# Reading an antibody interface with an MTH1187 family protein

The starting design is an antibody Fv that sits against a mostly helical face of its target, an MTH1187 family thiamine-binding protein from unclassified Cyanobacteriota. All structures and binding changes here are computed, and none is confirmed by measurement.

Target sequence: MPHVLVQVHLVPIGTGSTSVSRYVAAAEKVLRAQAERYGIKHQLHPMSSTLEGDLDAIYAVVRQMQEAMFVEGALRVSTSLRIDDRRDKPPRAMGSKVDSVNAKL

Starting design: VH: QVQLVQSGSELKKPGASVRISCKASGYTLTNSGMNWVRQAPGQGLEWMGWIQTGIGVPTYAQAFTGRFVFSLDTSVNTAYLQINSLEAGDTAVYYCARSTIEYGYAAVYWGQGTLVTVSS VL: QSALTQPPSASGSPGQSVTISCTGTSSDGEFWFFLSWYQQHPGSAPKLIIYEVNKRLSGVPDRFSGSKSGNTASLTVSGLQAEDEADYYCSSLDSNFHVVFGGGTKLTVL

Folding the sequences together gives this model.
């Protein structure tokens, strides 16, 4: 399967509170557990998470992250994925992409 | 100290209904899941489903859709399991058990169990 | 939908070690991180002893340990004592966050 970079953003809706930290923590715990299993590299950002690894594994993990939010009580979850799937060159790490931009400045 | 105290044993006839209560103390019923687990005499543990205690949205295992109803009354910090149209095969001990993500959804706290006996 | 397979029985003499296995499939029970173990004495509710594969619940003796390899989780009870005689259940979540219990293992202390 393709080795990809993915930015994922999950927004719980219908929680009855402006605080989302519990729902984000549940999704993050799932990500950490499944990332170790599948060898997915991941980094948490203020508004999203960046994942690197096998595309099918990432889809499965993102579905499980959504489910964790419903288990915590969300009524609706909006999930956005941005997938960088480049097949004309060897797979690139998250840091490698940034390094490539820096080298051209 | 977190405790789950269930209502007492019930002896019922086929076709009747029963409601088992599970009163929580030492925490509120929000921000966690309350599981219901069945154990027939001499048998293993069987997960019936759970209810998300913040919003009260139930999830049922496939075998327990229909006659089994989970509900909450947060004003008295109590979860309920109602079993309708009781059958002899419903004879079992019924447990409530609290799970949270902090323990990987494992059921950390268990009620003492409620024996329901269904006989004519 | 997932099945967790445990041996129906296990035994050991006082002071020995016993390992109880819990085997799932790679397509079912995929949340091995959420694997837990419960001890149940006759007439009592189950008691959580291990969560998240290898973490002991507070108050559980360190002679209880959990591990996993591939699709098999293991509970090891070392330094067996008479009070360890009980039923042991593994449990995990399937891909829909439904709880799955293993069939249980009766541990006999000889």
């Amino acid at each position: 399967m393709p080795h990809v970079l993915v930015q994922v953003h999950l927004v719980p809706i219908g929680t009855g509170s402006t605080s989302v930290s519990r729902y984000v923590a549940a999704a993050e715990k799932v990500l950490r557990a499944q990332a170790e299993r599948y060898g997915i590299k991941h980094q948490l950002h203020p508004m999203s998470s960046t994942l690197e690894g096998d595309l099918d594994a990432i889809y499965a993990v993102v579905r499980q992250m959504q489910e964790a939010m419903f288990v915590e009580g969300a009524l609706r979850v909006s999930t956005s994925l941005r997938i960088d799937d480049r097949r004309d060159k060897p797979p690139r790490a998250m840091g490698s992409k940034v390094d490539s931009v820096n080298a051209k400045l | 100290q977190v405790q789950l105290v269930q209502s007492g044993s019930e002896l019922k006839k086929p076709g009747a209904s029963v409601r088992i209560s599970c009163k929580a103390s030492g925490y509120t019923l929000t921000n966690s899941g309350m599981n219901w687990v069945r154990q027939a005499p001499g048998q293993g543990l069987e997960w019936m489903g759970w209810i998300q205690t913040g919003i009260g949205v139930p999830t049922y295992a496939q075998a327990f859709t229909g006659r089994f109803v989970f509900s909450l009354d947060t004003s008295v910090n109590t979860a309920y399991l109602q079993i309708n149209s009781l059958e002899a095969g419903d004879t079992a001990v019924y447990y409530c058990a609290r799970s949270t993500i902090e323990y990987g959804y494992a059921a950390v706290y268990w009620g003492q169990g409620t024996l329901v006996t269904v006989s004519s | 939908q997932s099945a967790l397979t445990q041996p129906p029985s296990a035994s050991g003499s006082p002071g020995q070690s016993v390992t109880i296995s819990c085997t799932g499939t790679s397509s079912d029970g995929e949340f091995w991180f959420f694997l837990s173990w419960y001890q149940q004495h006759p007439g009592s509710a189950p008691k959580l002893i291990i969560y998240e594969v290898n973490k002991r619940l507070s108050g559980v003796p360190d002679r209880f340990s959990g591990s996993k390899s591939g699709n098999t989780a293991s509970l090891t009870v070392s330094g067996l004592q008479a009070e360890d005689e009980a039923d042991y259940y593994c449990s995990s979540l399937d891909s829909n966050f439904h709880v799955v219990f293993g069939g249980g293992t009766k541990l006999t202390v000889l």

Residues are numbered sequentially along each chain, without an antibody numbering scheme.

Heavy-chain Trp50 and Tyr105 gather with light-chain Phe97 around target Val71, while light-chain Phe31, Phe33 and Phe34 lie along the helix bearing target Val30 and Gln34. Heavy-chain Ile101 rests against target Ala26, Lys29 and Glu72. Polar contacts border this packing: light-chain Glu52 forms a salt bridge with target Lys29, light-chain Ser95 and Asn96 hydrogen-bond to target Arg63, and heavy-chain Gln52 bonds to the backbone of target Glu72.

## 1. CDR-H2, CDR-H3 and CDR-L1

The variant with heavy-chain Ile55Ser and Gly104Val and light-chain Phe31Arg is predicted to bind less tightly than the baseline, the best design so far. Originally, heavy-chain Ile55 rests on target Gly73 and Leu75, and light-chain Phe31 on target Gln34 and Gln64. Making both polar may cost packing, but the variant cannot be placed reliably, so its contacts are unknown. The starting design remains the baseline.

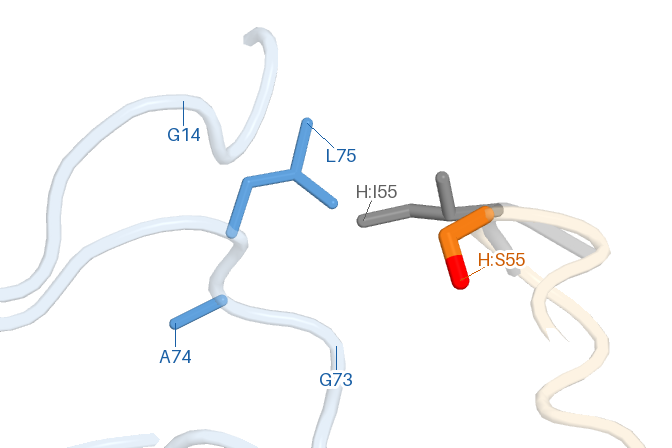
Heavy-chain Ile55Ser is overlaid on the baseline pose near target Gly73 and Leu75, with the old side chain gray, the new one orange and target residues blue. The close-ups each come from a single predicted structure, whose polar contacts are dashed; the description keeps to bonds found in a majority of the models.

## 2. CDR-H2

For heavy-chain Gln52Arg, predicted binding deteriorates. Glutamine fits against target Glu72 and Gly73 and hydrogen-bonds to the former's backbone. Arginine might seem attractive beside a glutamate, but could be too long to keep that bond. Its placement is uncertain, and glutamine stays.

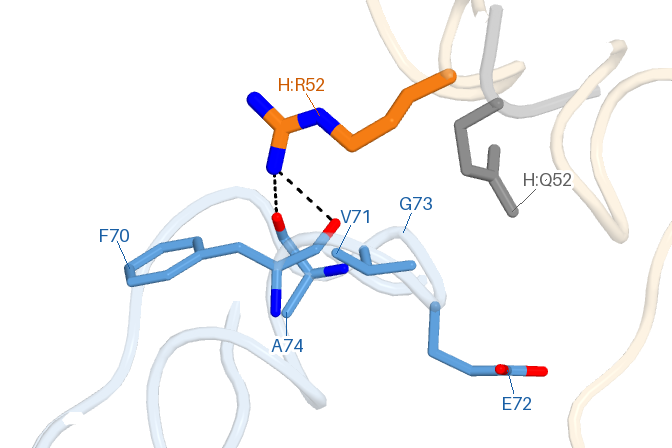
Heavy-chain Gln52Arg appears beside target Val71, Glu72 and Gly73.

## 3. CDR-H3 and CDR-L3

Combining heavy-chain Gly104Arg with light-chain Ser95Asp and Asn96Asp is a computed loss for binding, and is dropped. Heavy-chain Gly104 grazes target Lys29, which could repel an arginine. The aspartates offer complementary charge to target Arg63 but may disturb the existing hydrogen bonds. No dependable structure separates these effects.

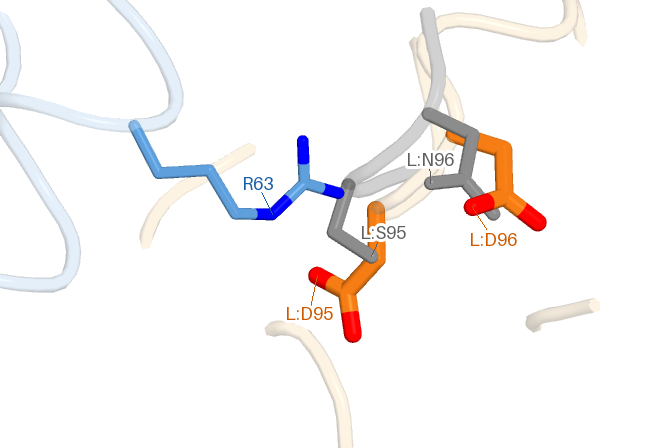
Light-chain Ser95Asp and Asn96Asp are overlaid on the baseline pose beside target Arg63.

## 4. CDR-L1 and CDR-L2

With light-chain Ser26Leu, Phe33Tyr and Glu52Gln, modelled affinity decreases, so the baseline stands. Light-chain Ser26 has no lasting contact, and Phe33 leans on target Lys29 and Ala33. Neutral glutamine cannot reproduce the salt bridge to that lysine, which is a plausible cause, although the new geometry is unresolved.

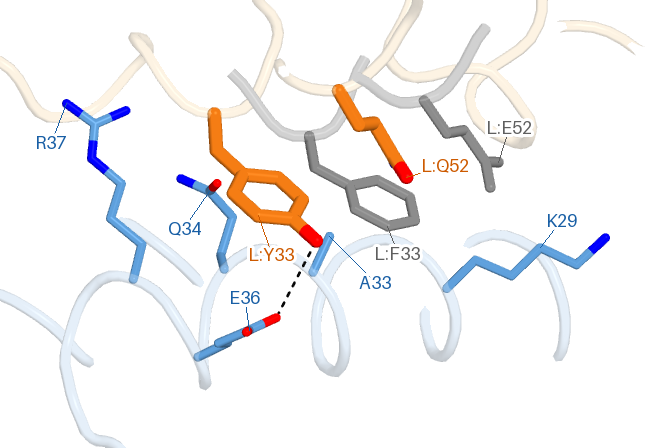
Light-chain Phe33Tyr and Glu52Gln are shown with target Lys29, Ala33 and Gln34.

## 5. CDR-H2 and CDR-H3

Heavy-chain Ile55Leu, Gly104Ser and Tyr105Arg give a worse predicted binder than the baseline, and are set aside. The sharpest chemical change replaces the ring covering target Val71 with a flexible, charged side chain. That probably suits valine poorly, but no clear pose emerges and the other mutations may contribute.

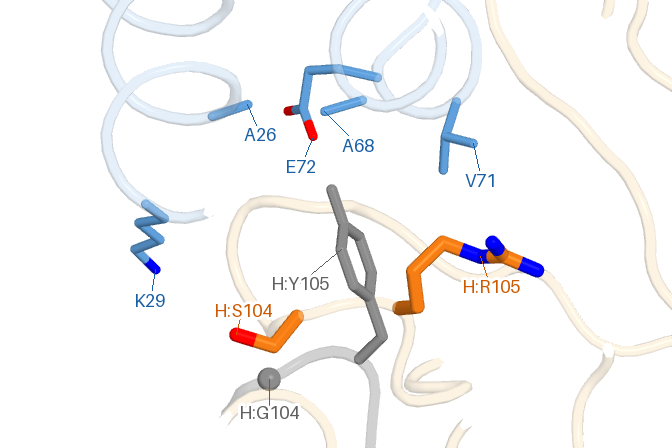
Heavy-chain Tyr105Arg and Gly104Ser appear with target Lys29, Val71 and Glu72.

## 6. CDR-H3, CDR-L2 and CDR-L3

Carrying heavy-chain Gly104Lys with light-chain Glu52Asp and Ser95Gly, the antibody is expected to bind more weakly. Lysine brings like charge toward target Lys29, aspartate shortens the salt-bridge partner, and glycine may loosen the backbone that bonds to target Arg63. Without a trustworthy pose these remain inferences. None of the mutations is kept.

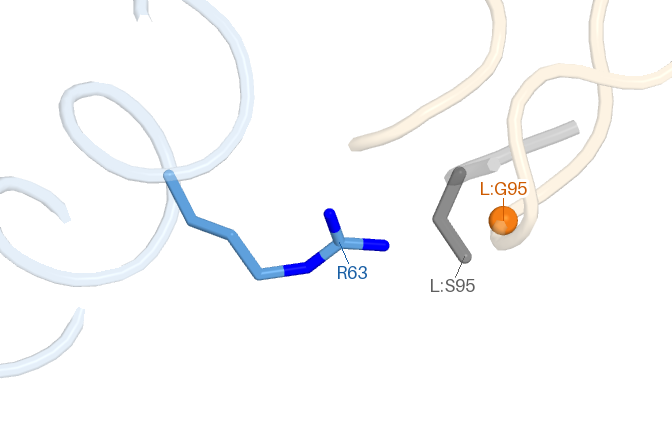
Light-chain Ser95Gly is superimposed on the baseline pose beside target Arg63.

## 7. CDR-H3, CDR-L1 and CDR-L3

With heavy-chain Tyr105Phe and light-chain Glu30Val and Phe97Val, the complex is predicted to be less tight. Light-chain Glu30 only brushes target Arg37, whereas Phe97 spans target Val30, Gln64, Glu67, Ala68 and Val71. A short, branched valine may underfill that site, though the model is too uncertain to show it. The baseline holds.

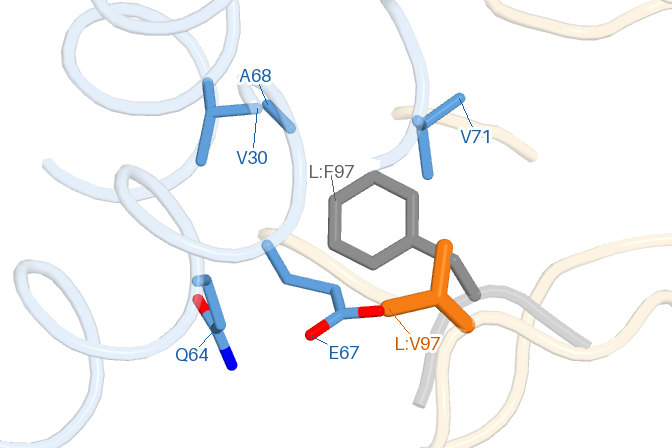
Light-chain Phe97Val is overlaid on the baseline pose among target Val30, Gln64, Glu67, Ala68 and Val71.

## 8. CDR-H3

For heavy-chain Glu102Asp, Tyr103Lys and Tyr105Lys, computed binding worsens, and the variant is discarded. Of the original residues, the glutamate skims target Lys29 and only heavy-chain Tyr105 packs steadily. Losing its ring and adding positive charge near a target lysine could both hurt, but the new contacts are undetermined.

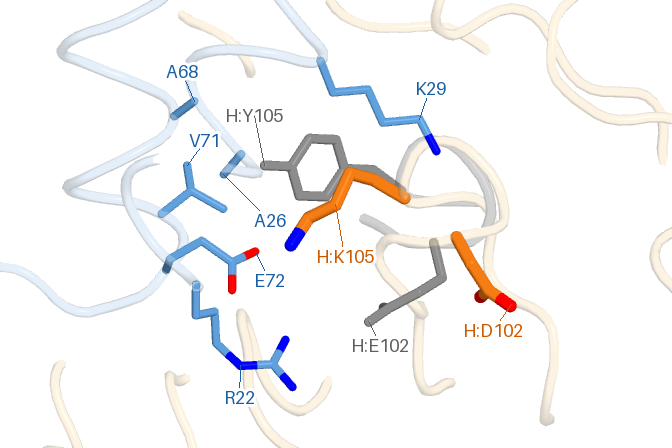
Heavy-chain Tyr105Lys and Glu102Asp are laid onto the baseline pose near target Lys29, Val71 and Glu72.

## 9. CDR-L3

Light-chain Asn96Asp alone is a predicted loss for binding, so asparagine stays. The amide hydrogen-bonds to target Arg63, and a similarly sized carboxylate could in principle form a salt bridge. The variant has no reliable pose, and the old contact does not explain the loss.

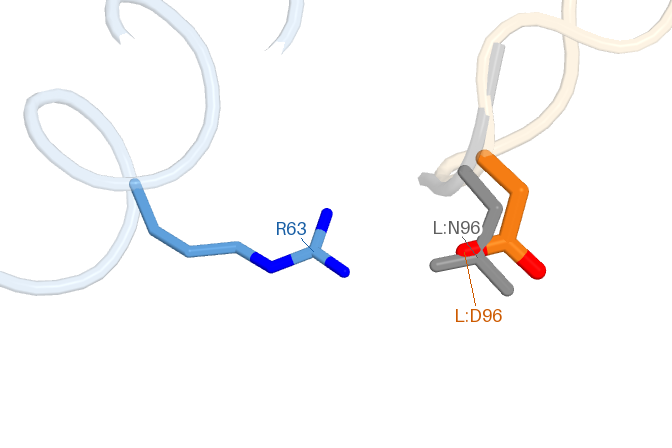
Light-chain Asn96Asp is shown beside target Arg63.

## 10. CDR-H3, CDR-L1 and CDR-L3

With heavy-chain Tyr105Arg and light-chain Phe33His and Asn96Thr, expected affinity falls. The first two put more polar groups where rings meet target Val71 and Ala33, and threonine may not reach target Arg63. The resulting arrangement is unclear, and the baseline is unchanged.

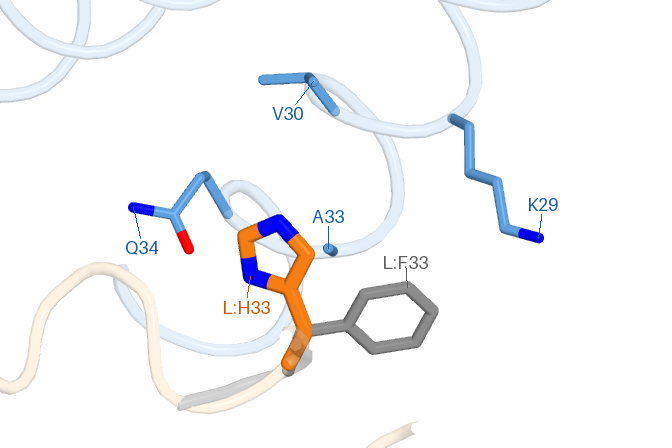
Light-chain Phe33His is overlaid on the baseline pose near target Lys29 and Ala33.

## 11. CDR-H3

The heavy-chain Tyr105Leu variant is modelled as a worse binder, and tyrosine is retained. Leucine is hydrophobic, so this single mutation suggests that hydrophobicity alone is insufficient beside target Val71. Tyrosine's reach, flat ring or hydroxyl may matter, but the uncertain structure cannot say which.

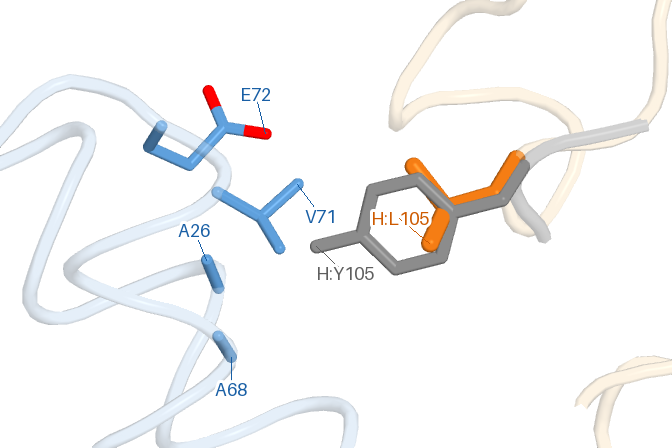
Heavy-chain Tyr105Leu is superimposed on the baseline pose near target Val71 and Glu72.

## 12. CDR-H1, CDR-L1 and CDR-L2

Carrying heavy-chain Asn31Asp with light-chain Ser26Thr and Glu52Asn, the antibody is predicted to be a weaker binder, and the baseline stands. It gains an acid at a glancing contact with target Arg22 but loses the one paired with target Lys29. That trade may be unfavorable, though no settled pose confirms it.

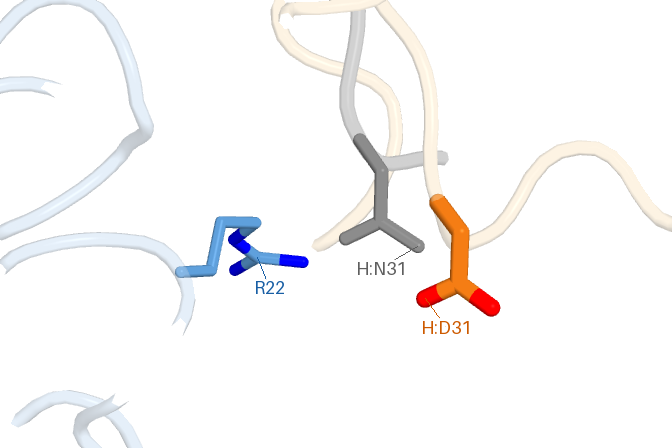
Heavy-chain Asn31Asp appears beside target Arg22.

## 13. CDR-L1 and CDR-L2

The light-chain Ser26Gly, Glu30Asp and Glu52Gln variant is computed to bind less tightly, and is dropped. Its contacts cannot be assigned, but the first two positions originally make little or no contact. Every variant altering light-chain Glu52 has fared worse, implicating its bridge to target Lys29, although none changes it alone.

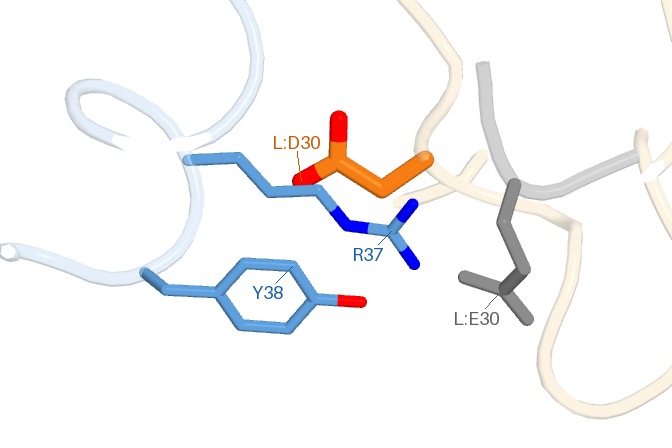
Light-chain Glu30Asp is laid onto the baseline pose near target Arg37 and Tyr38.

## 14. CDR-L1

For light-chain Phe31Tyr, predicted binding improves greatly, and this variant becomes the baseline. Phenylalanine packs against target Gln34 and Gln64, yet tyrosine only brushes target Gln34 and Arg37. Its neighbors change partners: light-chain Phe33 leaves target Lys29 and Ala33 for Gln34, and light-chain Phe34 picks up target Ala33.

The added hydroxyl may suit these polar surroundings and let the loop settle differently. The gain belongs to this one mutation, although tyrosine's own contacts do not explain its size.

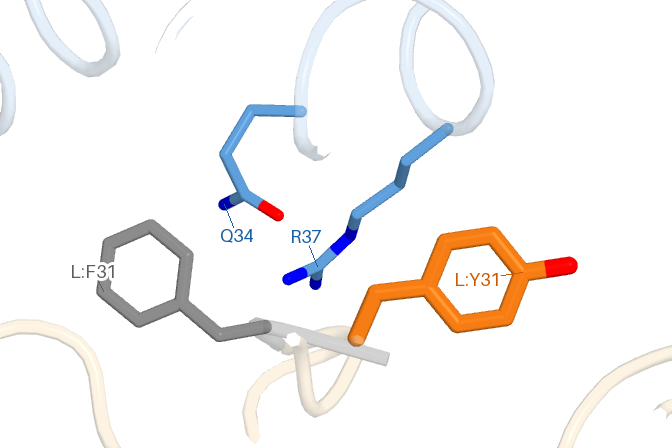
Light-chain Phe31Tyr is shown near target Gln34 and Arg37, with the previous binder laid onto the new pose.

## 15. CDR-L3

Light-chain Ser95Arg is a modelled loss for binding against the new baseline, and is not kept. Both residues hydrogen-bond through their backbone to target Arg63. Since that bond survives, the cost plausibly comes from putting a positive side chain beside another arginine.

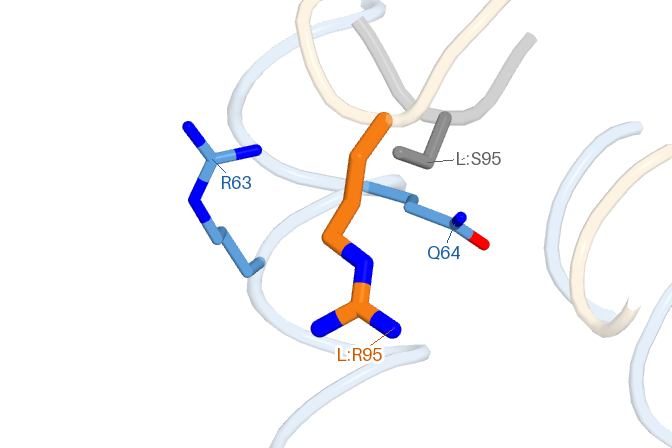
Light-chain Ser95Arg appears with target Arg63 and Gln64.

## 16. CDR-L1 and CDR-L3

With light-chain Gly29Lys, Phe33Leu and Phe97Leu, predicted affinity increases, and all three enter the baseline. Light-chain Leu33 keeps the contact with target Gln34 and adds Val30 and Gln64. Light-chain Leu97 holds target Gln64, Glu67 and Ala68 but releases Val30 and Val71. The lysine makes no steady contact, giving up glycine's backbone bond to target Arg37.

Elsewhere, light-chain Tyr31 gains packing on target Ala57 and a backbone bond to Gln64. Heavy-chain Gln52 and light-chain Ser95 lose their hydrogen bonds, and light-chain Lys68 approaches the like-charged target Arg37. The smaller leucines may permit a fit that outweighs these costs, but no single mutation can take the credit.

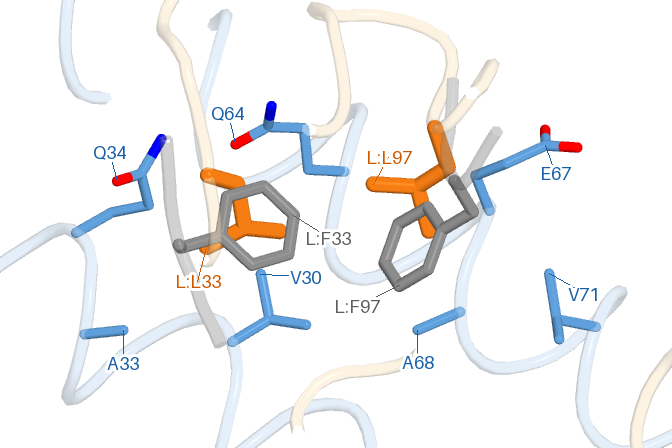
Light-chain Phe97Leu and Phe33Leu are shown among target Val30, Gln34, Gln64, Glu67 and Ala68.

## 17. CDR-H1, CDR-L1 and CDR-L3

Heavy-chain Gly33Leu with light-chain Glu30Gly and Ser95Tyr gives a better predicted binder, which becomes the baseline. Leucine reaches target Val71 from a position that had no stable contact. Light-chain Gly30 exchanges glutamate's faint touch on target Gln64 for a backbone bond to target Tyr38. Where serine only skimmed the surface, light-chain Tyr95 lies against target Ala60 and Arg63 and makes a backbone bond to Gln64.

Heavy-chain Gln52 regains its bond and packing with target Glu72, light-chain Trp32 adds a backbone bond to target Arg37, and light-chain Lys68 no longer crowds that arginine. Heavy-chain Ile55 loses target Leu75, and light-chain Leu33 loses target Gln64. Added packing and a more pliable loop may both help, but their shares cannot be separated.

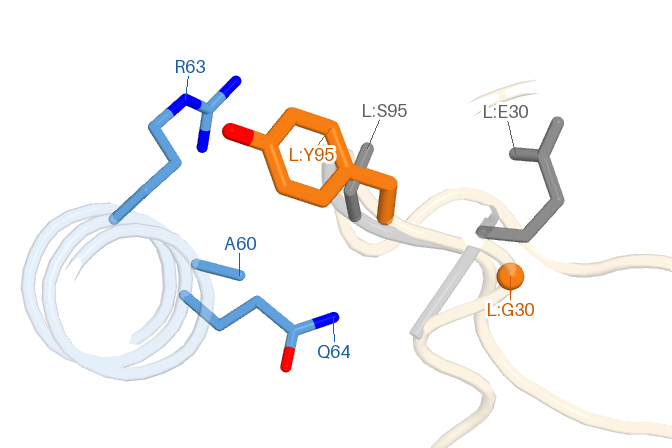
Light-chain Ser95Tyr and Glu30Gly appear with target Ala60, Arg63 and Gln64.

## 18. CDR-H1, CDR-H3 and CDR-L1

Carrying heavy-chain Leu33Ile and Tyr105Phe with light-chain Leu33Lys, the antibody is expected to bind far more weakly, so the baseline stays. Isoleucine changes the shape presented to target Val71. Phenylalanine lacks the hydroxyl of heavy-chain Tyr105, which now hydrogen-bonds to target Glu72. Lysine puts charge where leucine covers target Val30 and Gln34. Any of these could hurt, and no credible pose distinguishes them.

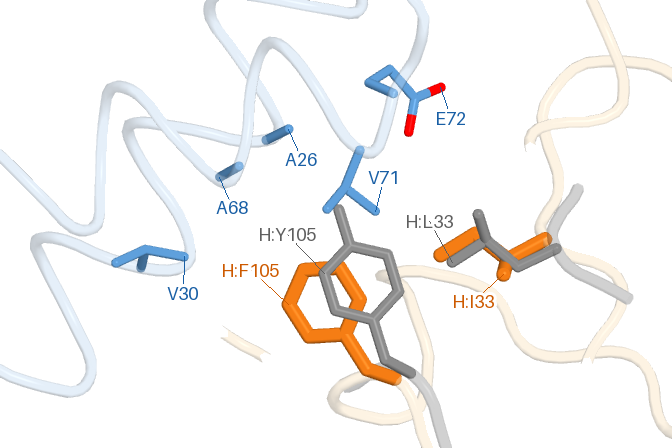
Heavy-chain Tyr105Phe and Leu33Ile are shown with target Val30, Val71 and Glu72.

## The resulting design and what the target wants

Variant 17 is the best overall, with a confidently modelled interface and far better predicted binding than the start. It carries heavy-chain Gly33Leu and light-chain Gly29Lys, Glu30Gly, Phe31Tyr, Phe33Leu, Ser95Tyr and Phe97Leu.

Final design: VH: QVQLVQSGSELKKPGASVRISCKASGYTLTNSLMNWVRQAPGQGLEWMGWIQTGIGVPTYAQAFTGRFVFSLDTSVNTAYLQINSLEAGDTAVYYCARSTIEYGYAAVYWGQGTLVTVSS VL: QSALTQPPSASGSPGQSVTISCTGTSSDKGYWLFLSWYQQHPGSAPKLIIYEVNKRLSGVPDRFSGSKSGNTASLTVSGLQAEDEADYYCSSLDYNLHVVFGGGTKLTVL

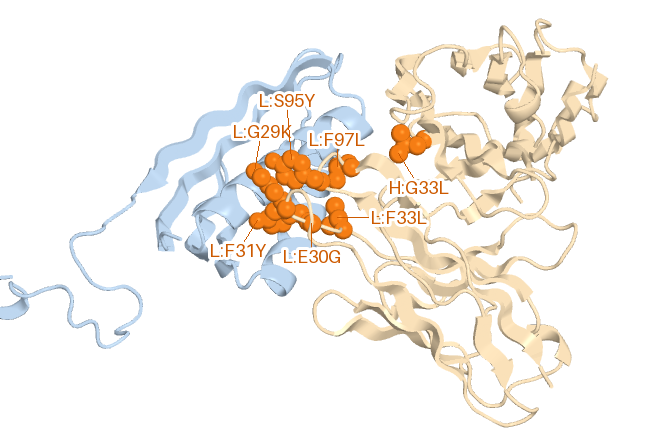
The whole final complex shows the target in pale blue and the binder in pale orange, with side chains that differ from the start as orange spheres.

The predictions favor hydrophobic cover for target Val71, supplied by heavy-chain Leu33, Trp50 and Tyr105, with heavy-chain Ile101 packing nearby. Along the target helices, they favor light-chain Phe34, leucines at light-chain positions 33 and 97, and tyrosines at 31 and 95. Only light-chain Phe31Tyr shows its benefit in isolation; the other mutations are supported as groups.

Around that packing, the favored polar partners are light-chain Glu52 for target Lys29, neutral light-chain Asn96 for target Arg63, and heavy-chain Gln52 for the backbone of target Glu72. The light-chain loops add backbone bonds to target Gln34, Arg37, Tyr38 and Gln64.

The predictions argue directly against heavy-chain Gln52Arg and Tyr105Leu and light-chain Ser95Arg and Asn96Asp. Combined mutations also caution against other replacements of heavy-chain Tyr105, enlarging heavy-chain Gly104, altering light-chain Glu52, or making light-chain position 33 polar. On this surface, a nearby opposite charge is not reason enough to replace an amide that already fits.